Scientist: What makes this site hard is that it is greasy and charged at once. The target is a putative septation protein, SpoVG, from an Acidobacteriota bacterium. Its strands and loops offer oily side chains (I9, V11, F19, V23, V29) right beside charged ones (D5, K7, D32). A binder has to cover the first group without leaving the second unanswered. The binder is a nanobody, numbered here sequentially along its chain.

Target sequence: MEITDVKVIPVEDEKLKAFVSIVFDQCFVVTDIKVIHGPKGLFVSMPSKKRKDGTFKDIAHPLNNQMRQYLEEKVLTVYRQQVAGQAPTPAAPPGGAAPSGSPQGSGGGAGPSSGPEQAPSS
Starting nanobody, the first parent sequence: QVQLQESGGGLVQAGGSLRLSCAASGISSPILNVAWYRQTPGKQRERIAIIYTSGTTVYVDSVKGRFTISRDDAKNTMYLQMNSLIPEDTAVYYCNLLGILKGRLSDFWGRGTQVTVSS

In silico complex, binder last:
Amino acid sequence: MEITDVKVIPVEDEKLKAFVSIVFDQCFVVTDIKVIHGPKGLFVSMPSKKRKDGTFKDIAHPLNNQMRQYLEEKVLTVYRQQVAGQAPTPAAPPGGAAPSGSPQGSGGGAGPSSGPEQAPSS
Amino acid sequence: QVQLQESGGGLVQAGGSLRLSCAASGISSPILNVAWYRQTPGKQRERIAIIYTSGTTVYVDSVKGRFTISRDDAKNTMYLQMNSLIPEDTAVYYCNLLGILKGRLSDFWGRGTQVTVSS
């Protein structure tokens, strides 16, 4: 089971650094994945639902550490590349979508500060 | 194919309100997230609001409390309610959605609608 596409949308916040969507084997997508700045650095949070007792339960997650590490490494690599590039405002859509979808090579809308980093994205 | 059309822009006095709409057609797969961007002349395009299928929303600080993004998946339409407008909100506003095309994540863009806020 291979990650075949990753989309990272950085946000301007001290803790929540990005939203992420991933595609497995070109046929299965998981959305609402997050990059979070925690006390020990960046980590990847799987989509979750708040239960009535106030606890959170992941609705999609890796079943073993190898898959968790693989997923986290892929996501964080794309996130770091995107933030470091501070992509030139990616591809404002032309008056048409001339190139298919490189709209922001990095997240438009990089906020004025992303807590520890400047992560404009658009 | 997927096409996005914004509407609802125009001229409004400071303190006023506008509601932008973005109609999507040609959708063959679920829309993952939707966003509104704006661009002023000479500046880079900025994402100001985003909403996910979960209903989670994120706004940039300059619009928090004044703008509200929403989506109506039954109509494939998304909205931006803009209240308490100020001249600094003058820009071309673009809608954006993330979808799937041929097994890959793809961004789709509208053509933009002008919003002008006069003093």

Where does the parent sequence touch the target?

Colleague: In the model, CDR3 handles the charged strand: binder L105 covers target D5, V6, K7, S21 and V23, while binder R104 and D107 form salt bridges with target D5 and K7. CDR2 lies over the oily part, with binder I50 on target I9, and binder Y52, T56 and V58 on target F19. Binder S54 hydrogen-bonds to target D32, and L32 in CDR1 rests on target V29 and T31. Framework R47 adds a hydrogen bond to the backbone of target P10. Structures and binding verdicts here all come from computation, not from experiments.

Scientist: Start in CDR3 with K102R. What is its expected effect on binding?

Colleague: It is expected to have no real effect, so the parent sequence stays. Neither binder K102 nor R102 holds a steady contact with the target, although the pose shifts. The mutation also keeps the positive charge, so little about the chemistry changes.

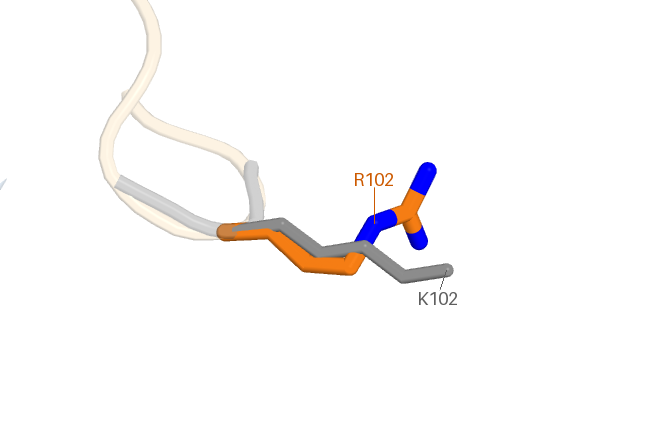
Close-up of K102R, old side chain gray and new one orange, with no target residue (these would be blue) close enough to be drawn. Throughout, dashed lines are the polar contacts of just the one model drawn; only those that persist from model to model count as bonds in the text.

Scientist: Next door, L101E swaps an oily side chain for an acidic one. Is it expected to be affinity-enhancing or affinity-reducing?

Colleague: Neither; the prediction puts it level with the parent sequence, which is kept. Binder L101 has no steady target contact, and nor does E101. The pose moves a little and neighboring binder I100 now rests on target V29, but that brings no predicted gain. A side chain that doesn't meet the target can probably change character at little cost.

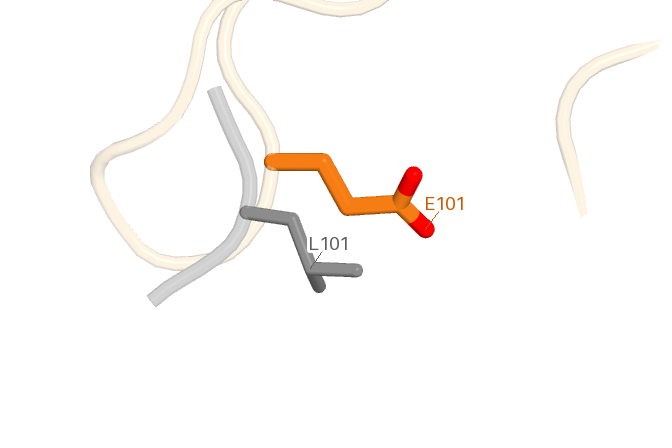
Close-up of L101E, with no target residue close enough to be drawn.

Scientist: Now a double design in CDR3, L98F with G103L. Does it bind more tightly or more loosely than the parent sequence?

Colleague: Much more loosely, by prediction, so the parent sequence stays. There, binder L98 lies against target K7, and G103 just grazes target V23 and Q26. With both mutations the model no longer settles on a reliable placement, so new contacts can't be read. Both replacements are bulkier, and crowding is a plausible cause, but the pair doesn't show which one does the harm.

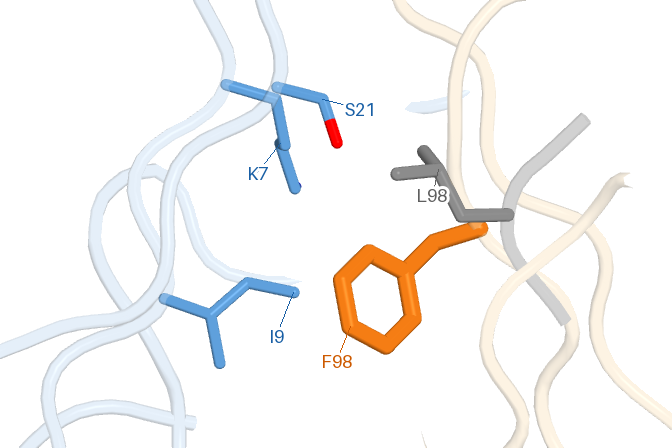
Close-up of L98F, the variant laid onto the parent's pose, with target K7, I9 and S21.

Scientist: G103D changes that glycine alone. Does it damage the interface?

Colleague: Yes, binding likely suffers, plainly though not drastically, and the parent sequence is kept. The glycine's light touch on target V23 and Q26 gives way to an uncertain placement. The likely problem is a negative charge brought up beside oily V23. Since this is a single mutation, the predicted loss belongs to it.

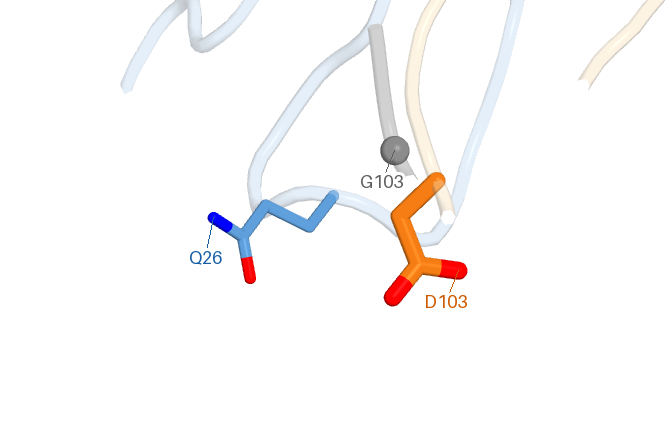
Close-up of G103D, with target Q26.

Scientist: L98W with R104Y puts two aromatic side chains into CDR3. What is the expected effect?

Colleague: It is expected to diminish binding severely, so the parent sequence stays. Binder L98 loses its place on target K7, and R104 its salt bridge with target D5; no dependable pose replaces them. Tyrosine has no positive charge to offer D5, which probably hurts, but the tryptophan could be just as much to blame.

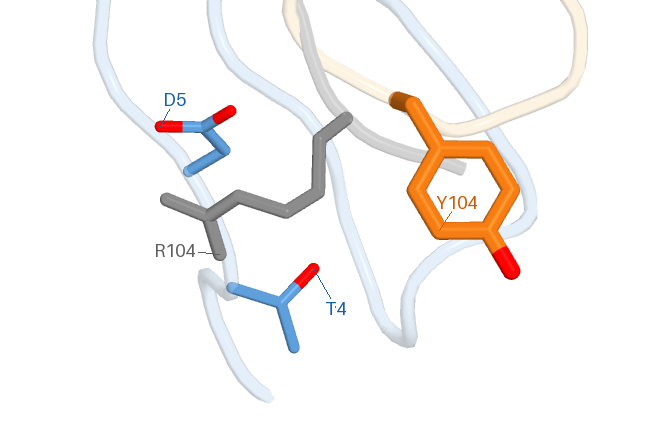
Close-up of R104Y, the variant laid onto the parent's pose, with target T4 and D5.

Scientist: V58L, in CDR2, lengthens an oily side chain slightly. Enhancing or reducing?

Colleague: Neither, according to the prediction, and the parent sequence is kept. Binder V58 covers target V11 and F19, and L58 covers the same two after a small shift in pose. One aliphatic side chain stands in for another, so the oily contact survives.

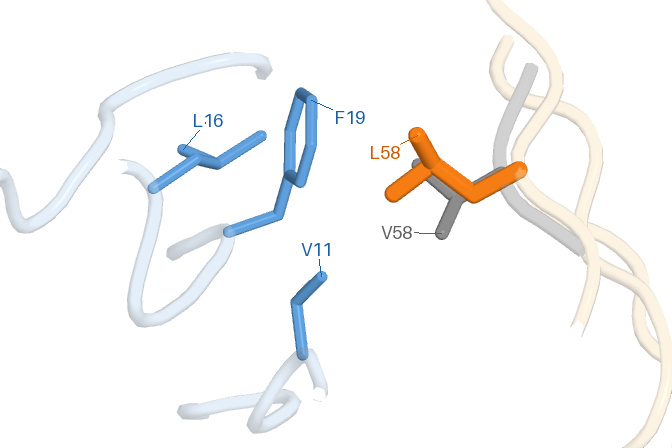
Close-up of V58L, with target V11, L16 and F19.

Scientist: Back in CDR3, G103N comes with D107F, which removes an acid. Tighter or looser than the parent sequence?

Colleague: Neither; it is predicted to bind about as well, and the parent sequence stays. Binder D107 gives up its salt bridge with target K7, but F107 lies over target K7, I9 and P90 instead. Binder N103 now rests on target Q26. The new nonpolar contact may make up for the lost charge pairing. Asparagine is also neutral, unlike the aspartate that fares worse at 103.

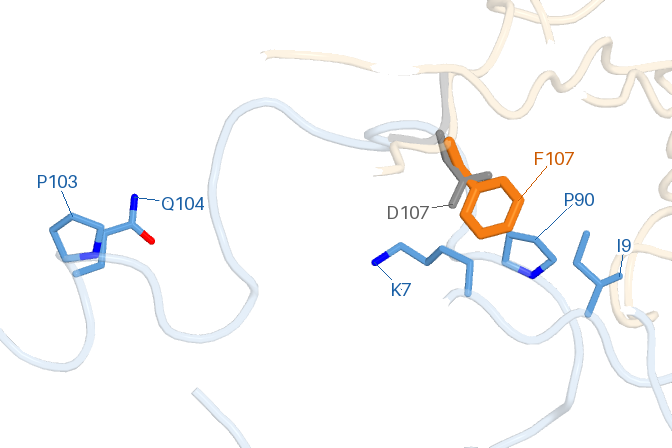
Close-up of D107F, with target K7, I9, P90, P103 and Q104.

Scientist: I100E with R104H alters two more CDR3 positions. Does that damage the interface?

Colleague: Yes, binding likely suffers, and the parent sequence is kept. Binder I100 brushes target V23 and V29, and R104 pairs with target D5; the variant has no trustworthy pose. Glutamate is a poor match for two valines, and histidine is a weaker positive partner for D5. Either could account for the loss.

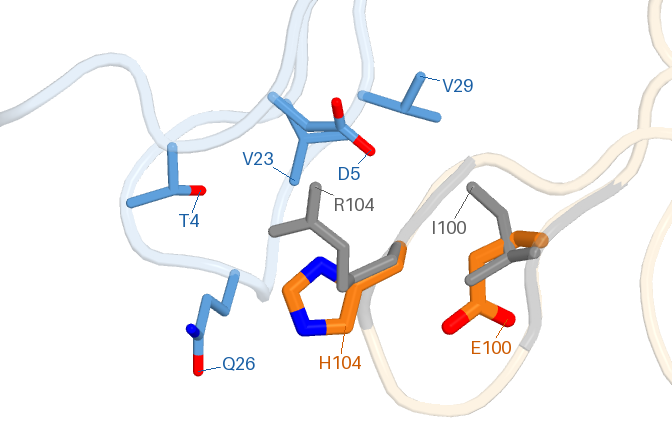
Close-up of R104H and I100E, with target T4, D5, V23, Q26 and V29.

Scientist: Y52R in CDR2 is paired with L98S in CDR3. What is the expected effect?

Colleague: It is expected to diminish binding severely, so the parent sequence stays. Binder Y52 sits on target F19 and L98 on target K7, and neither contact can be traced in the variant. Arginine puts a charge where an aromatic ring meets F19, while serine is too small and polar to replace leucine's oily surface. The two effects can't be separated.

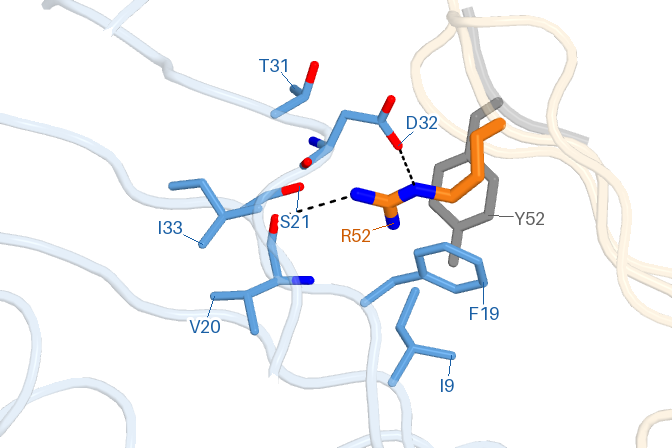
Close-up of Y52R, with target I9, F19, V20, S21, T31, D32 and I33.

Scientist: L98S appears again, now with L32F in CDR1. Enhancing or reducing?

Colleague: Strongly reducing, by prediction, and the parent sequence is kept. Binder L32 normally covers target V29 and T31, and L98 covers target K7; the model can't place the variant with confidence. Losing the oily side chain at 98 is again a reasonable suspect, but L32F is never seen alone.

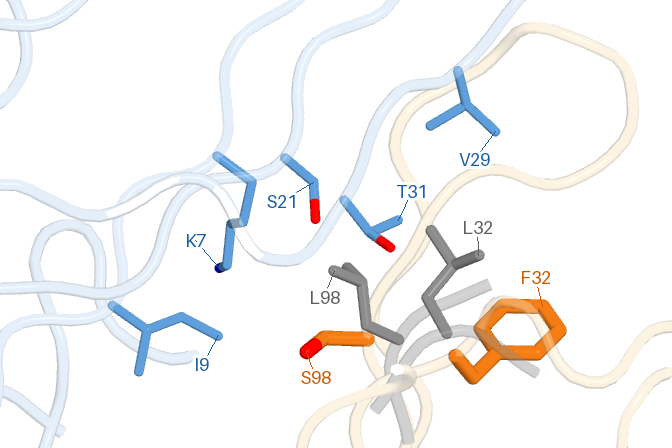
Close-up of L98S and L32F, the variant laid onto the parent's pose, with target K7, I9, S21, V29 and T31.

Scientist: I100V with S106T makes two small changes in CDR3. Tighter or looser?

Colleague: Tighter than the parent sequence, by prediction, so this design becomes the new parent. The contacts don't really explain why. Binder V100 loses even the faint touch that I100 has on target V23 and V29, and position 106 has no steady contact before or after. The pose shifts, and binder Y52 now reaches target D32 as well as F19. The gain belongs to the pair, not to either mutation.

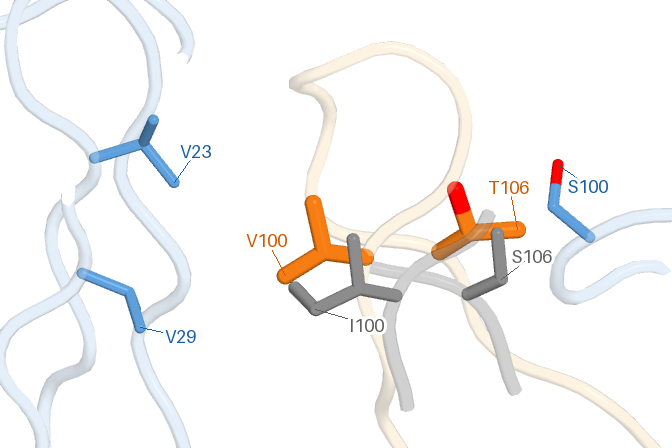
Close-up of I100V and S106T, with target V23, V29 and S100.

Scientist: On that new parent, S54H enlarges a CDR2 side chain. Does it damage the interface?

Colleague: Yes, binding likely suffers, so the parent sequence stays. That is surprising from the contacts alone: binder S54 hydrogen-bonds to target D32, and H54 keeps that bond and adds packing on the same residue. The pose shifts, and the bulkier ring may cost something that the contacts don't show.

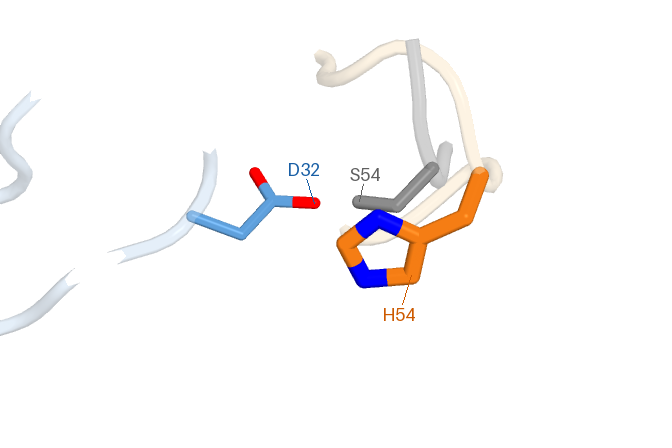
Close-up of S54H, with target D32.

Scientist: S54A with L98P touches the same serine and the CDR3 leucine. What is the expected effect?

Colleague: It is expected to diminish binding severely, and the parent sequence is kept. An alanine side chain can't hydrogen-bond to target D32 as S54 does, and binder L98 no longer has its place on target K7. No reliable pose emerges. Both losses are plausible causes, and neither is isolated.

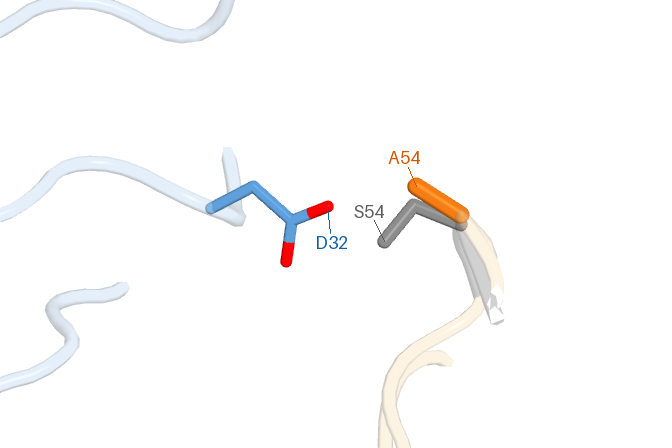
Close-up of S54A, the variant laid onto the parent's pose, with target D32.

Scientist: L101E comes up again, this time on the newer parent. Enhancing or reducing?

Colleague: Neither, again by prediction, and the parent sequence stays. Position 101 has no steady target contact with either side chain, though the pose shifts. The changed background doesn't alter the verdict, which fits a residue that stays off the target.

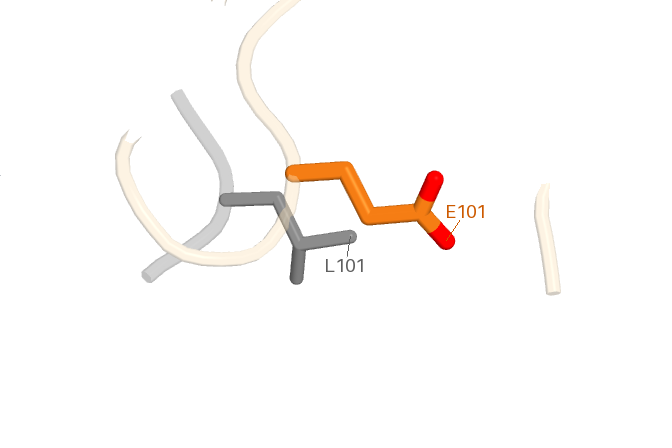
Close-up of L101E on the newer parent, with no target residue close enough to be drawn.

Scientist: L105G with D107F, both in CDR3: tighter or looser?

Colleague: Far looser, by prediction, so the parent sequence is kept. Binder L105 covers target D5, V6, K7, S21 and V23, and its backbone hydrogen-bonds to D5. Glycine has no side chain to do that covering, and the pose becomes unreliable. D107F is tolerated earlier alongside G103N, so suspicion falls on L105G, though it isn't tested alone.

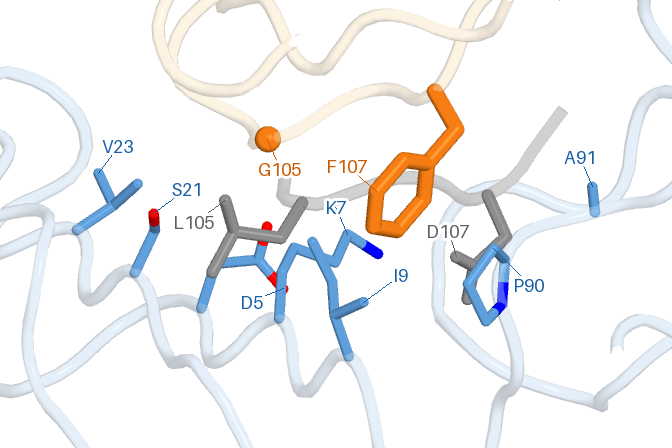
Close-up of L105G and D107F, with target D5, K7, I9, S21, V23, P90 and A91.

Scientist: Y52F takes only a hydroxyl group off the CDR2 tyrosine. Does it damage the interface?

Colleague: No, it likely benefits binding, and by a large margin, so this design becomes the new parent. Binder Y52 touches target F19 and D32; F52 keeps F19, drops D32 and picks up I9. A purely nonpolar ring probably suits those two oily residues better. The gain comes despite losses elsewhere, as binder L32 leaves target V29 and V58 leaves target F19.

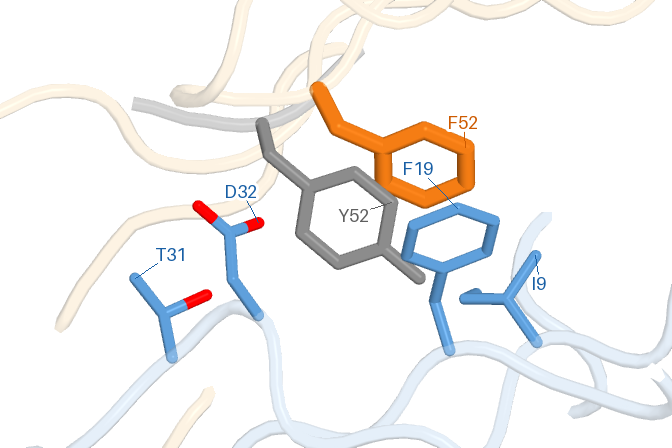
Close-up of Y52F, with target I9, F19, T31 and D32.

Scientist: N33T in CDR1 goes with F52P, which replaces that new phenylalanine. What is the expected effect?

Colleague: It is expected to enhance binding, plainly, and the design becomes the parent sequence. Binder N33 only skims target I9 and T31, whereas T33 rests firmly on I9. Binder P52 stays on target F19 and trades I9 for D32. Around them, binder I50 and V58 now reach target F19, and V100 reaches target V29. Threonine's methyl group may suit I9 better than asparagine's polar end, but the credit is shared with F52P.

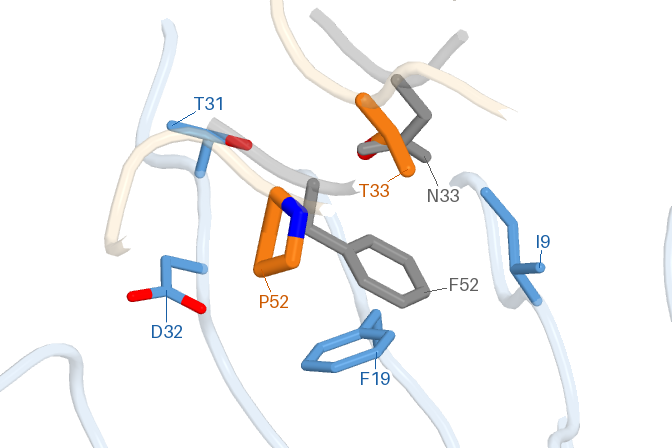
Close-up of F52P and N33T, with target I9, F19, T31 and D32.

Scientist: Which design is the overall best?

Colleague: This last one. It carries N33T, Y52P, I100V and S106T relative to the start, and its predicted binding is far better.

Final nanobody: QVQLQESGGGLVQAGGSLRLSCAASGISSPILTVAWYRQTPGKQRERIAIIPTSGTTVYVDSVKGRFTISRDDAKNTMYLQMNSLIPEDTAVYYCNLLGVLKGRLTDFWGRGTQVTVSS

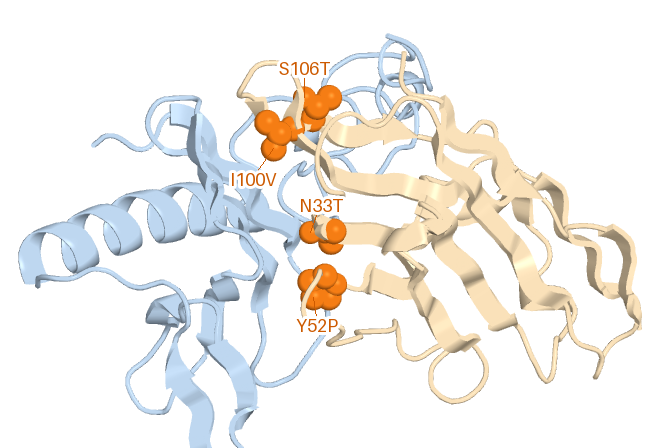
The whole final complex, target pale blue and binder pale orange, with the side chains that differ from the start as orange spheres.

Scientist: So what does this target want from a binder?

Colleague: The predictions favor an oily CDR2 over target I9, V11 and F19. Binder I50 and V58 serve there, and leucine does as well as valine at 58. Position 52 favors a nonpolar side chain: phenylalanine beats tyrosine, and proline does well alongside N33T. Arginine there appears only in a failing pair.

In CDR3, they favor keeping leucine at 105, for its broad cover of the strand, and at 98, against target K7. Every design that changes 98 falls far behind, though always with a second mutation. Position 103 is best left as glycine; aspartate alone hurts it. At 100, small aliphatic side chains look safer than glutamate.

For the charges, serine at 54 suits target D32, and histidine does worse despite keeping the bond. D107 pairs with target K7, yet phenylalanine can stand in when G103N accompanies it. R104 is less certain: both designs that replace it lose ground, but its salt bridge with target D5 is absent from the final model's main contacts.

Positions 101 and 102 tolerate change, so they offer freedom rather than predicted affinity. The things to avoid are charge against the oily patch and loss of the leucines that cover the strand.